Mutating an antibody Fv against a HEPN domain-containing protein

The target is a HEPN domain-containing protein from Euryarchaeota: MGRSFESVRMGVRDLAVRWERAARRLPEPDRIYAARLVEMAKRHSSEAFYAFDDPLEAAFFSIAIELLKEEERAGVDH

The starting Fv, numbered sequentially along each chain: VH: EVQLVQSGAEVKKPGASVKVSCKASGYTFDDAYMHWVRQAPGQGLEWIGYILDTYGIITYARKFQGRVTMTADTSTSTVYMELSSLRSEDTAVYYCARGPNLLRLGFAYWGQGTLVTVSS VL: DVQVTQSPSSLSASVGDRVTITCRSSQSVDIRYGLSSLSWYLHKPGKAPQLLIYEISRRASGVPDRFSGSGSGTDFTLTISSLQPEDFATYYCQQSTPHTSTFGQGTKVEIK

All structures and binding changes here are computed predictions, not measurements.

Trial 1 makes heavy-chain Y55F, G56E and I58H in CDR-H2. Tyr55 lies against target Glu20, Ala23 and Ala35, and backbone hydrogen bonds link Tyr55 and Gly56 to target Arg31, and Ile58 to target Glu28. Predicted binding is improved, and this becomes the working design. Phe55 loses its hydrogen bond but reaches target Val38, Glu56 adds packing against target Arg24, and His58 keeps the Glu28 bond. Phenylalanine may suit this largely nonpolar patch, though no mutation is tested alone.

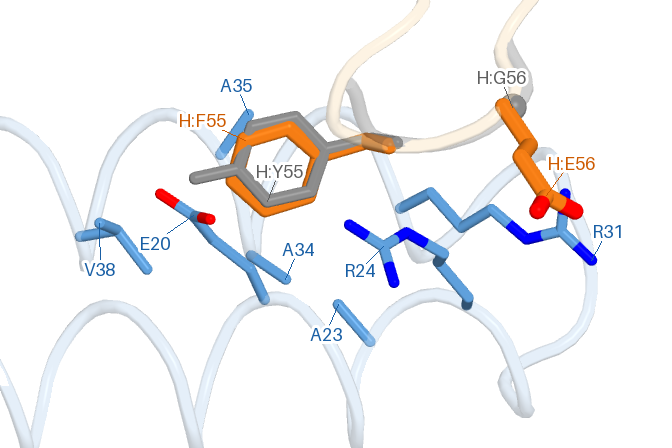
Heavy-chain Y55F and G56E (old side chains gray, new orange) near target Glu20, Arg24, Arg31 and Val38 (blue). Here and below, any dashes link polar atoms that lie close in one sampled model; only those that persist from model to model count as bonds in the text.

Trial 2 makes light-chain T100S, at a CDR-L3 position with no lasting target contact. Predicted binding is essentially unchanged, and the mutation is not kept. Serine makes no lasting contact either, so the lost methyl probably matters little.

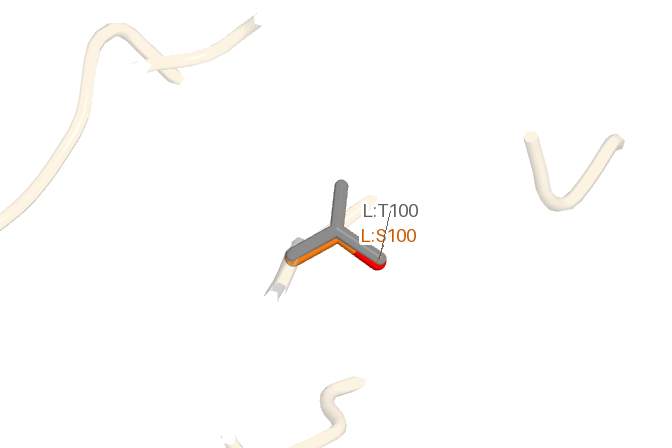
Light-chain T100S, with no target residue close enough to draw.

Trial 3 tries heavy-chain N101S in CDR-H3, where asparagine grazes target Glu39 and Arg43. Computed binding stays about level, and the working design stands. Ser101 hydrogen-bonds to Glu39 and neighboring Leu102 gains a backbone bond to it, with no evident benefit.

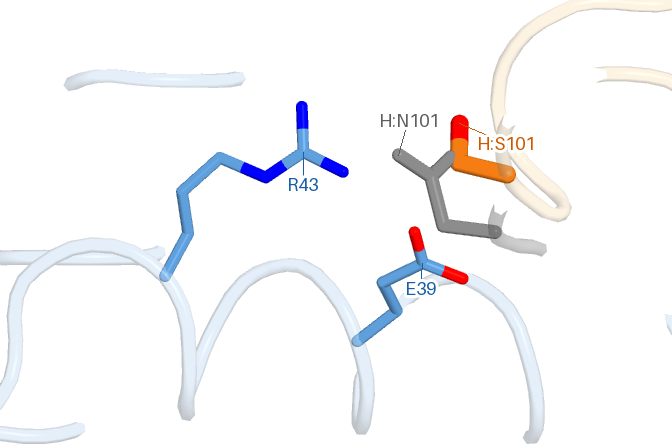
Heavy-chain N101S beside target Glu39 and Arg43.

Trial 4 combines heavy-chain F55V, E56Y and L103N with light-chain H99Y. Phe55 and Glu56 hold the contacts from trial 1, Leu103 rests on target Arg36, Glu39 and Met40, and His99 brushes target Ile32. Computed binding drops sharply. The complex cannot be modelled reliably, so I can only suspect the loss of nonpolar surface at heavy-chain 55 and 103.

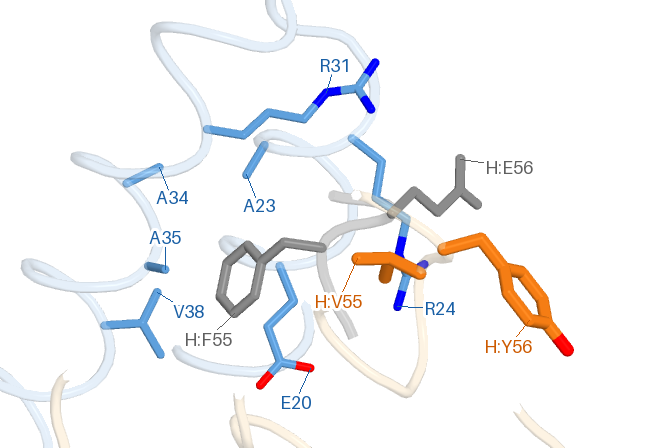
Heavy-chain F55V and E56Y laid onto the earlier design's pose, near target Ala23, Arg24, Arg31 and Val38.

Trial 5 makes heavy-chain Y33A, Y50L, E56R and N101G. Both tyrosines skim target Ile32, Glu56 lies against target Arg24, and Asn101 is near target Glu39 and Arg43. Predicted binding is reduced. Ala33 and Leu50 lose touch with the target, Gly101 only grazes Glu39, and Arg56 puts positive charge beside Arg24. Repulsion and the missing rings could each contribute.

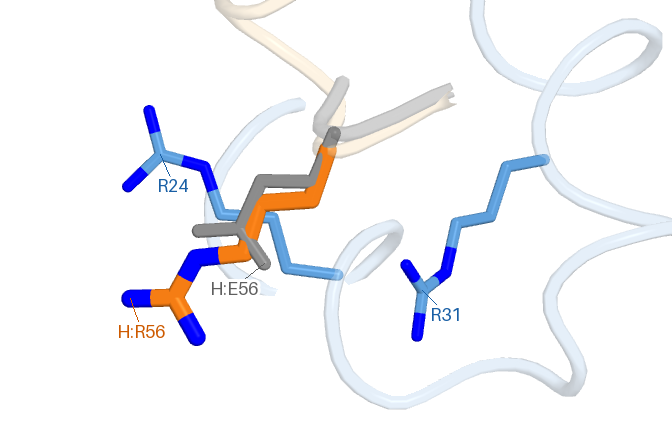
Heavy-chain E56R with target Arg24 and Arg31.

Trial 6 brings heavy-chain Y50H, L52I, T54G and L102K. Tyr50 and Leu52 lightly touch target Ile32 and Ala35 respectively, Thr54 has a backbone bond to target Arg24, and Leu102 sits against target Ala35 and Glu39. Computed binding goes down. Yet Gly54 keeps its bond, and salt bridges form from Lys102 to Glu39 and from heavy-chain Glu56 to Arg24. Perhaps partly burying a lysine, or losing the contact at position 50, costs more than these return.

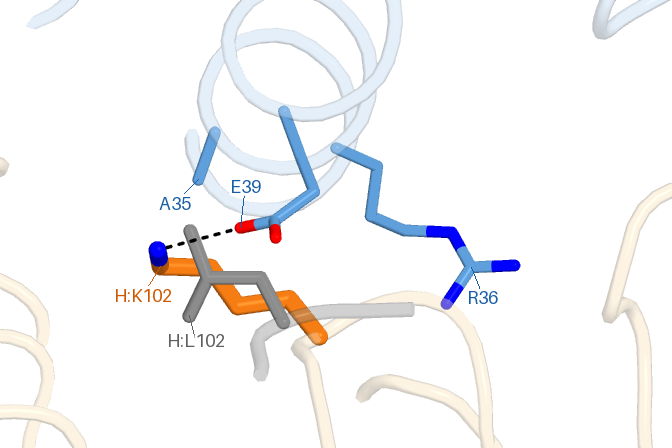
Heavy-chain L102K among target Ala35, Arg36 and Glu39.

Trial 7 joins heavy-chain Y33N and H58T to light-chain Y33F. The heavy-chain tyrosine skims target Ile32 and Ala35, and His58 bonds to target Glu28. The light-chain tyrosine, in CDR-L1, lies across target Leu67, Glu70 and Glu71, hydrogen-bonding to Glu71, with backbone bonds to target Arg36 and Glu70. The result is reduced predicted binding. Phe33 keeps the packing but not the bonds to the glutamates, Thr58 loses the Glu28 bond, and Asn33 disengages. Any of these losses might be responsible.

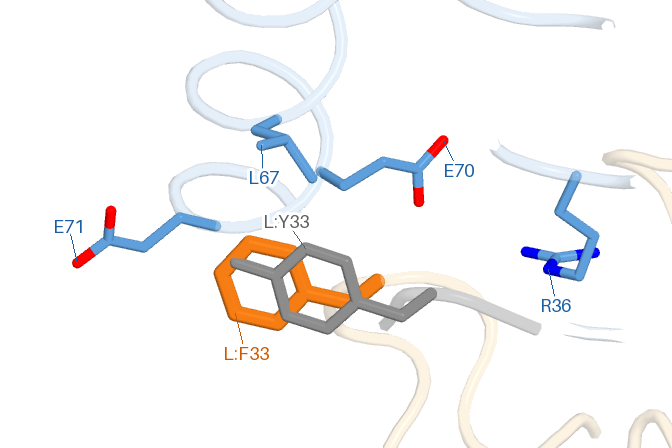
Light-chain Y33F with target Arg36, Leu67, Glu70 and Glu71.

Trial 8 changes that same well-connected tyrosine alone, with light-chain Y33H. Predicted binding is about unchanged, and the working design keeps tyrosine. Histidine retains only the backbone bond to target Arg36, which suggests the tyrosine's other contacts are less essential than they look.

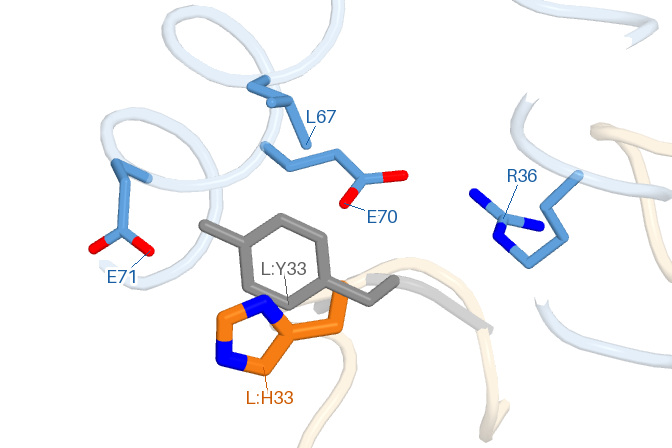
Light-chain Y33H with target Arg36, Leu67, Glu70 and Glu71.

Trial 9 makes heavy-chain L52W with light-chain Y33G and E55A. Besides that tyrosine, this replaces a leucine grazing target Ala35 and a CDR-L2 glutamate salt-bridged to target Arg73. Computed binding falls. Trp52 gains packing against target Ala35, Arg36 and Glu39, but Gly33 hardly engages, the salt bridge disappears, and heavy-chain His58 loses its bond to target Glu28. The losses seem to outweigh the added packing.

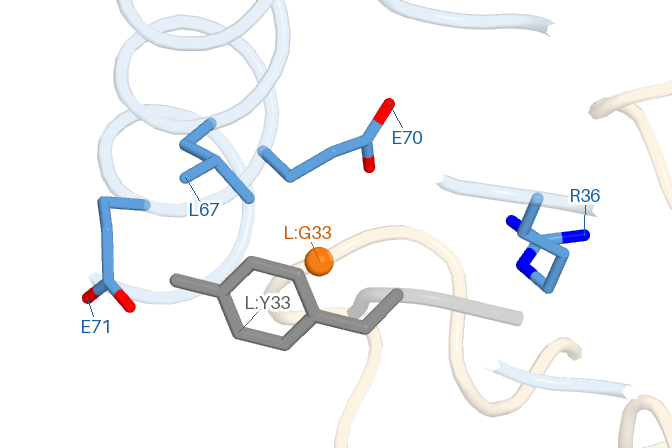
Light-chain Y33G near target Arg36, Leu67, Glu70 and Glu71.

Trial 10 tries heavy-chain H58K with light-chain I31E and Y33W. His58 and Tyr33 have the contacts already described, while Ile31 has a backbone bond to target Arg73 and touches target Asp77. Predicted binding is reduced. Lys58 loses the bond to target Glu28, Glu31 bonds to target His78 instead, and Trp33 keeps its backbone bonds but packs only against target Leu67. The cost cannot be assigned to one mutation.

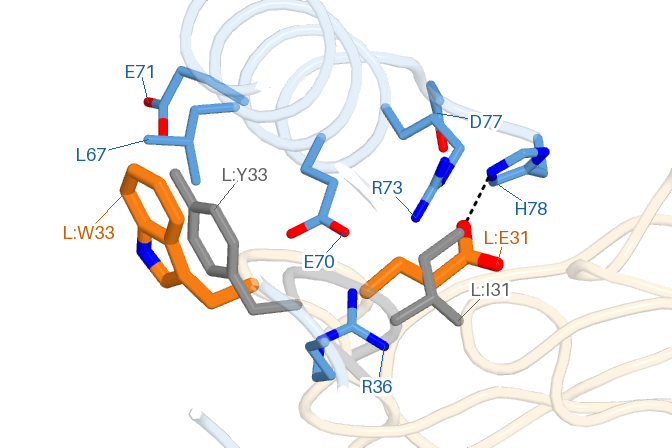
Light-chain Y33W and I31E near target Leu67, Glu71, Arg73, Asp77 and His78.

Trial 11 combines heavy-chain N101D and G106S with light-chain D30N and T100S. Only Asn101 reaches the target, lightly, at Glu39 and Arg43. Computed binding goes up, and all four mutations enter the working design. Asp101 forms a salt bridge with Arg43 despite the like charge of Glu39 nearby, and heavy-chain Leu103 shifts from target Glu39 to Glu70. The bridge is the likeliest explanation, though it is not isolated.

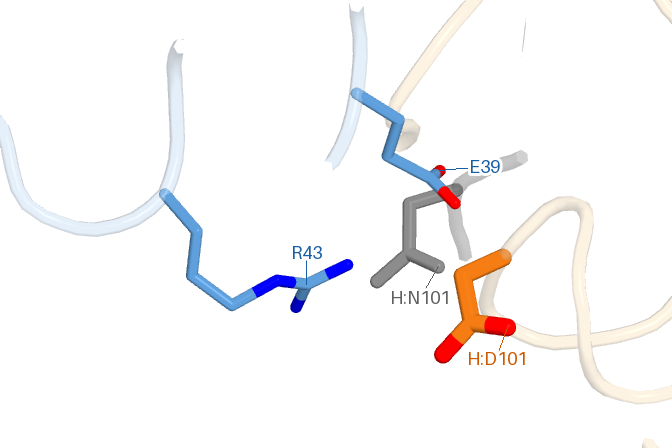
Heavy-chain N101D beside target Glu39 and Arg43.

Trial 12 makes heavy-chain L52V, shortening a side chain that just brushes target Ile32 and Ala35. Predicted binding is improved, and Val52 is carried forward. Valine has no persistent target contact. Elsewhere, light-chain Tyr33 regains a backbone bond to target Glu70 that lapsed in trial 11, while other contacts are lost. The contacts do not explain the gain; perhaps valine lets CDR-H2 settle better.

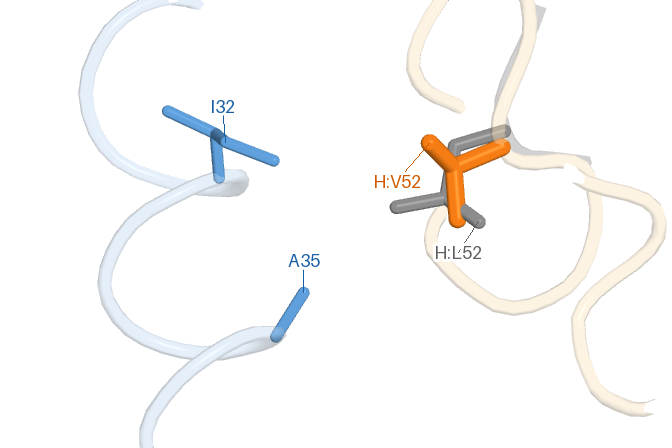
Heavy-chain L52V near target Ile32 and Ala35.

Trial 13 tests heavy-chain E56D, where glutamate leans on target Arg24 and has a backbone bond to target Arg31. Computed binding holds about steady, so Glu56 stays. Aspartate keeps both contacts and adds a salt bridge to Arg31. Either acid appears to suit these arginines.

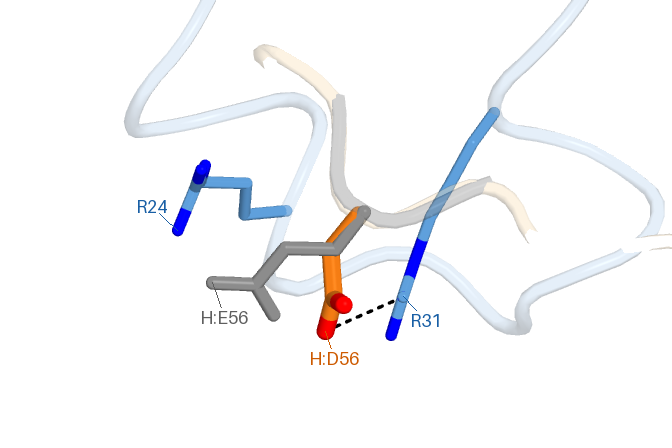
Heavy-chain E56D with target Arg24 and Arg31.

Trial 14 makes heavy-chain F55Y and R104L with light-chain Y33F. Phe55 covers the patch around target Val38, Arg104 salt-bridges target Glu70 and lies against Arg73, and Tyr33 hydrogen-bonds to target Glu71. Predicted binding is greatly reduced, and no trustworthy pose emerges. Both aromatic replacements have appeared in modelled complexes before, so I suspect the loss of Arg104, alone or in combination.

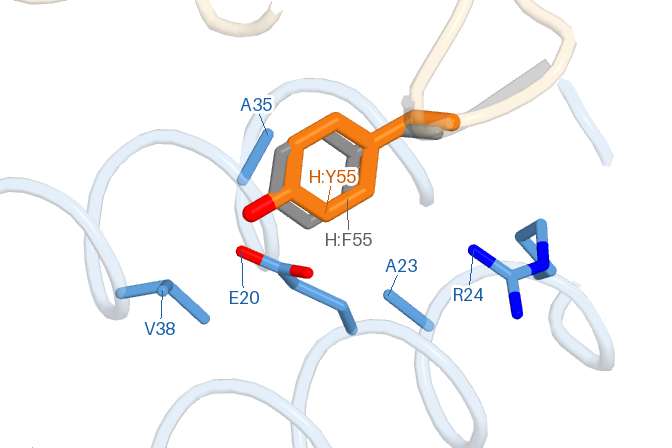
Heavy-chain F55Y near target Glu20, Ala23, Ala35 and Val38.

Trial 15 brings heavy-chain H58T, D101S and L102P with light-chain Y33F. On the target, His58 engages Glu28, Asp101 pairs with Arg43, Leu102 has backbone bonds to Arg36 and Glu39, and the light-chain tyrosine bonds to Glu71. Computed binding goes down steeply, with no dependable structure to inspect. Proline lacks an amide hydrogen and restricts the backbone, so it may disturb CDR-H3, while serine cannot form a salt bridge.

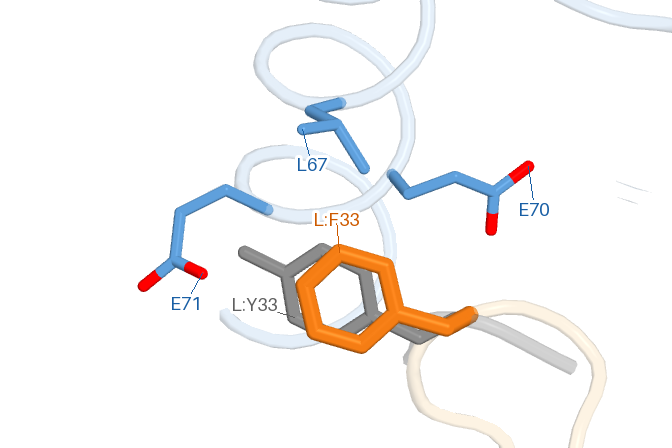
Light-chain Y33F near target Leu67, Glu70 and Glu71.

Trial 16 combines heavy-chain Y50I, H58G and L102F with light-chain I31P. Tyr50 grazes target Ile32, His58 bonds to target Glu28, Leu102 sits on target Ala35 and Glu39, and Ile31 rests against target Arg73. There is a large reduction in predicted binding. Phe102 still packs and Pro31 moves to target Ala74, but Ile50 disengages, and backbone bonds to Glu28 and Glu39 vanish along with those of light-chain Tyr33. Glycine and proline may be reshaping their loops.

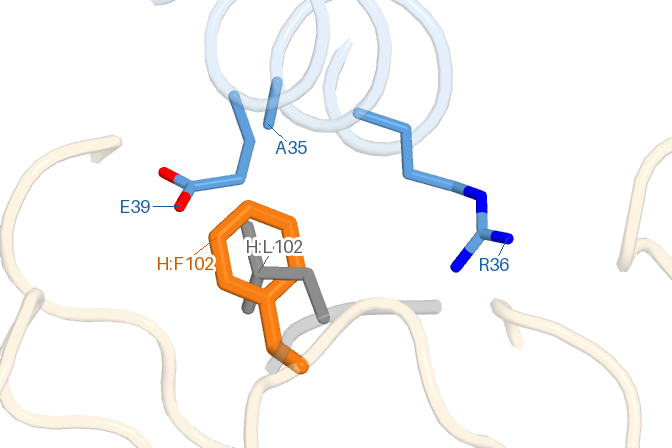
Heavy-chain L102F among target Ala35, Arg36 and Glu39.

The best design is that of trial 12, carrying heavy-chain L52V, Y55F, G56E, I58H, N101D and G106S with light-chain D30N and T100S. Its predicted binding is greatly improved over the start, and its interface is modelled with confidence.

Its sequence: VH: EVQLVQSGAEVKKPGASVKVSCKASGYTFDDAYMHWVRQAPGQGLEWIGYIVDTFEIHTYARKFQGRVTMTADTSTSTVYMELSSLRSEDTAVYYCARGPDLLRLSFAYWGQGTLVTVSS VL: DVQVTQSPSSLSASVGDRVTITCRSSQSVNIRYGLSSLSWYLHKPGKAPQLLIYEISRRASGVPDRFSGSGSGTDFTLTISSLQPEDFATYYCQQSTPHSSTFGQGTKVEIK

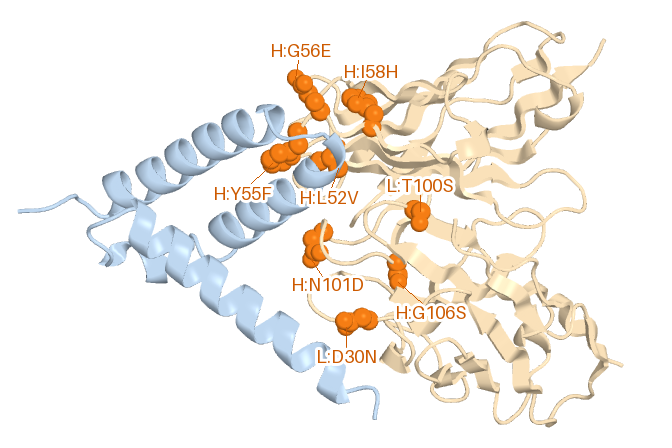
The final complex, target pale blue and binder pale orange, with side chains that differ from the start as orange spheres.

The predictions favor nonpolar side chains on the target's helices, bordered by complementary charges. In the heavy chain, that means phenylalanine at 55 against target Ala23, Ala35 and Val38, leucines at 102 and 103 along target Ala35 to Met40, an acid at 56 near target Arg24 and Arg31, aspartate at 101 facing target Arg43, and arginine at 104 facing target Glu70. A compact valine at heavy-chain 52 is the only gain shown by a single mutation; the other preferences are largely inferred from combinations. In the light chain, the favored design pairs Arg32 with target Glu71 and Glu55 with target Arg73, and position 33 accepts tyrosine or histidine.

The predictions disfavor combinations that put positive charge at heavy-chain 56, replace heavy-chain Tyr50, Leu102, Leu103 or Arg104, introduce proline into contacting loops, or lose the backbone bond from heavy-chain 58 to target Glu28. An added hydrogen bond or salt bridge does not by itself ensure better computed binding.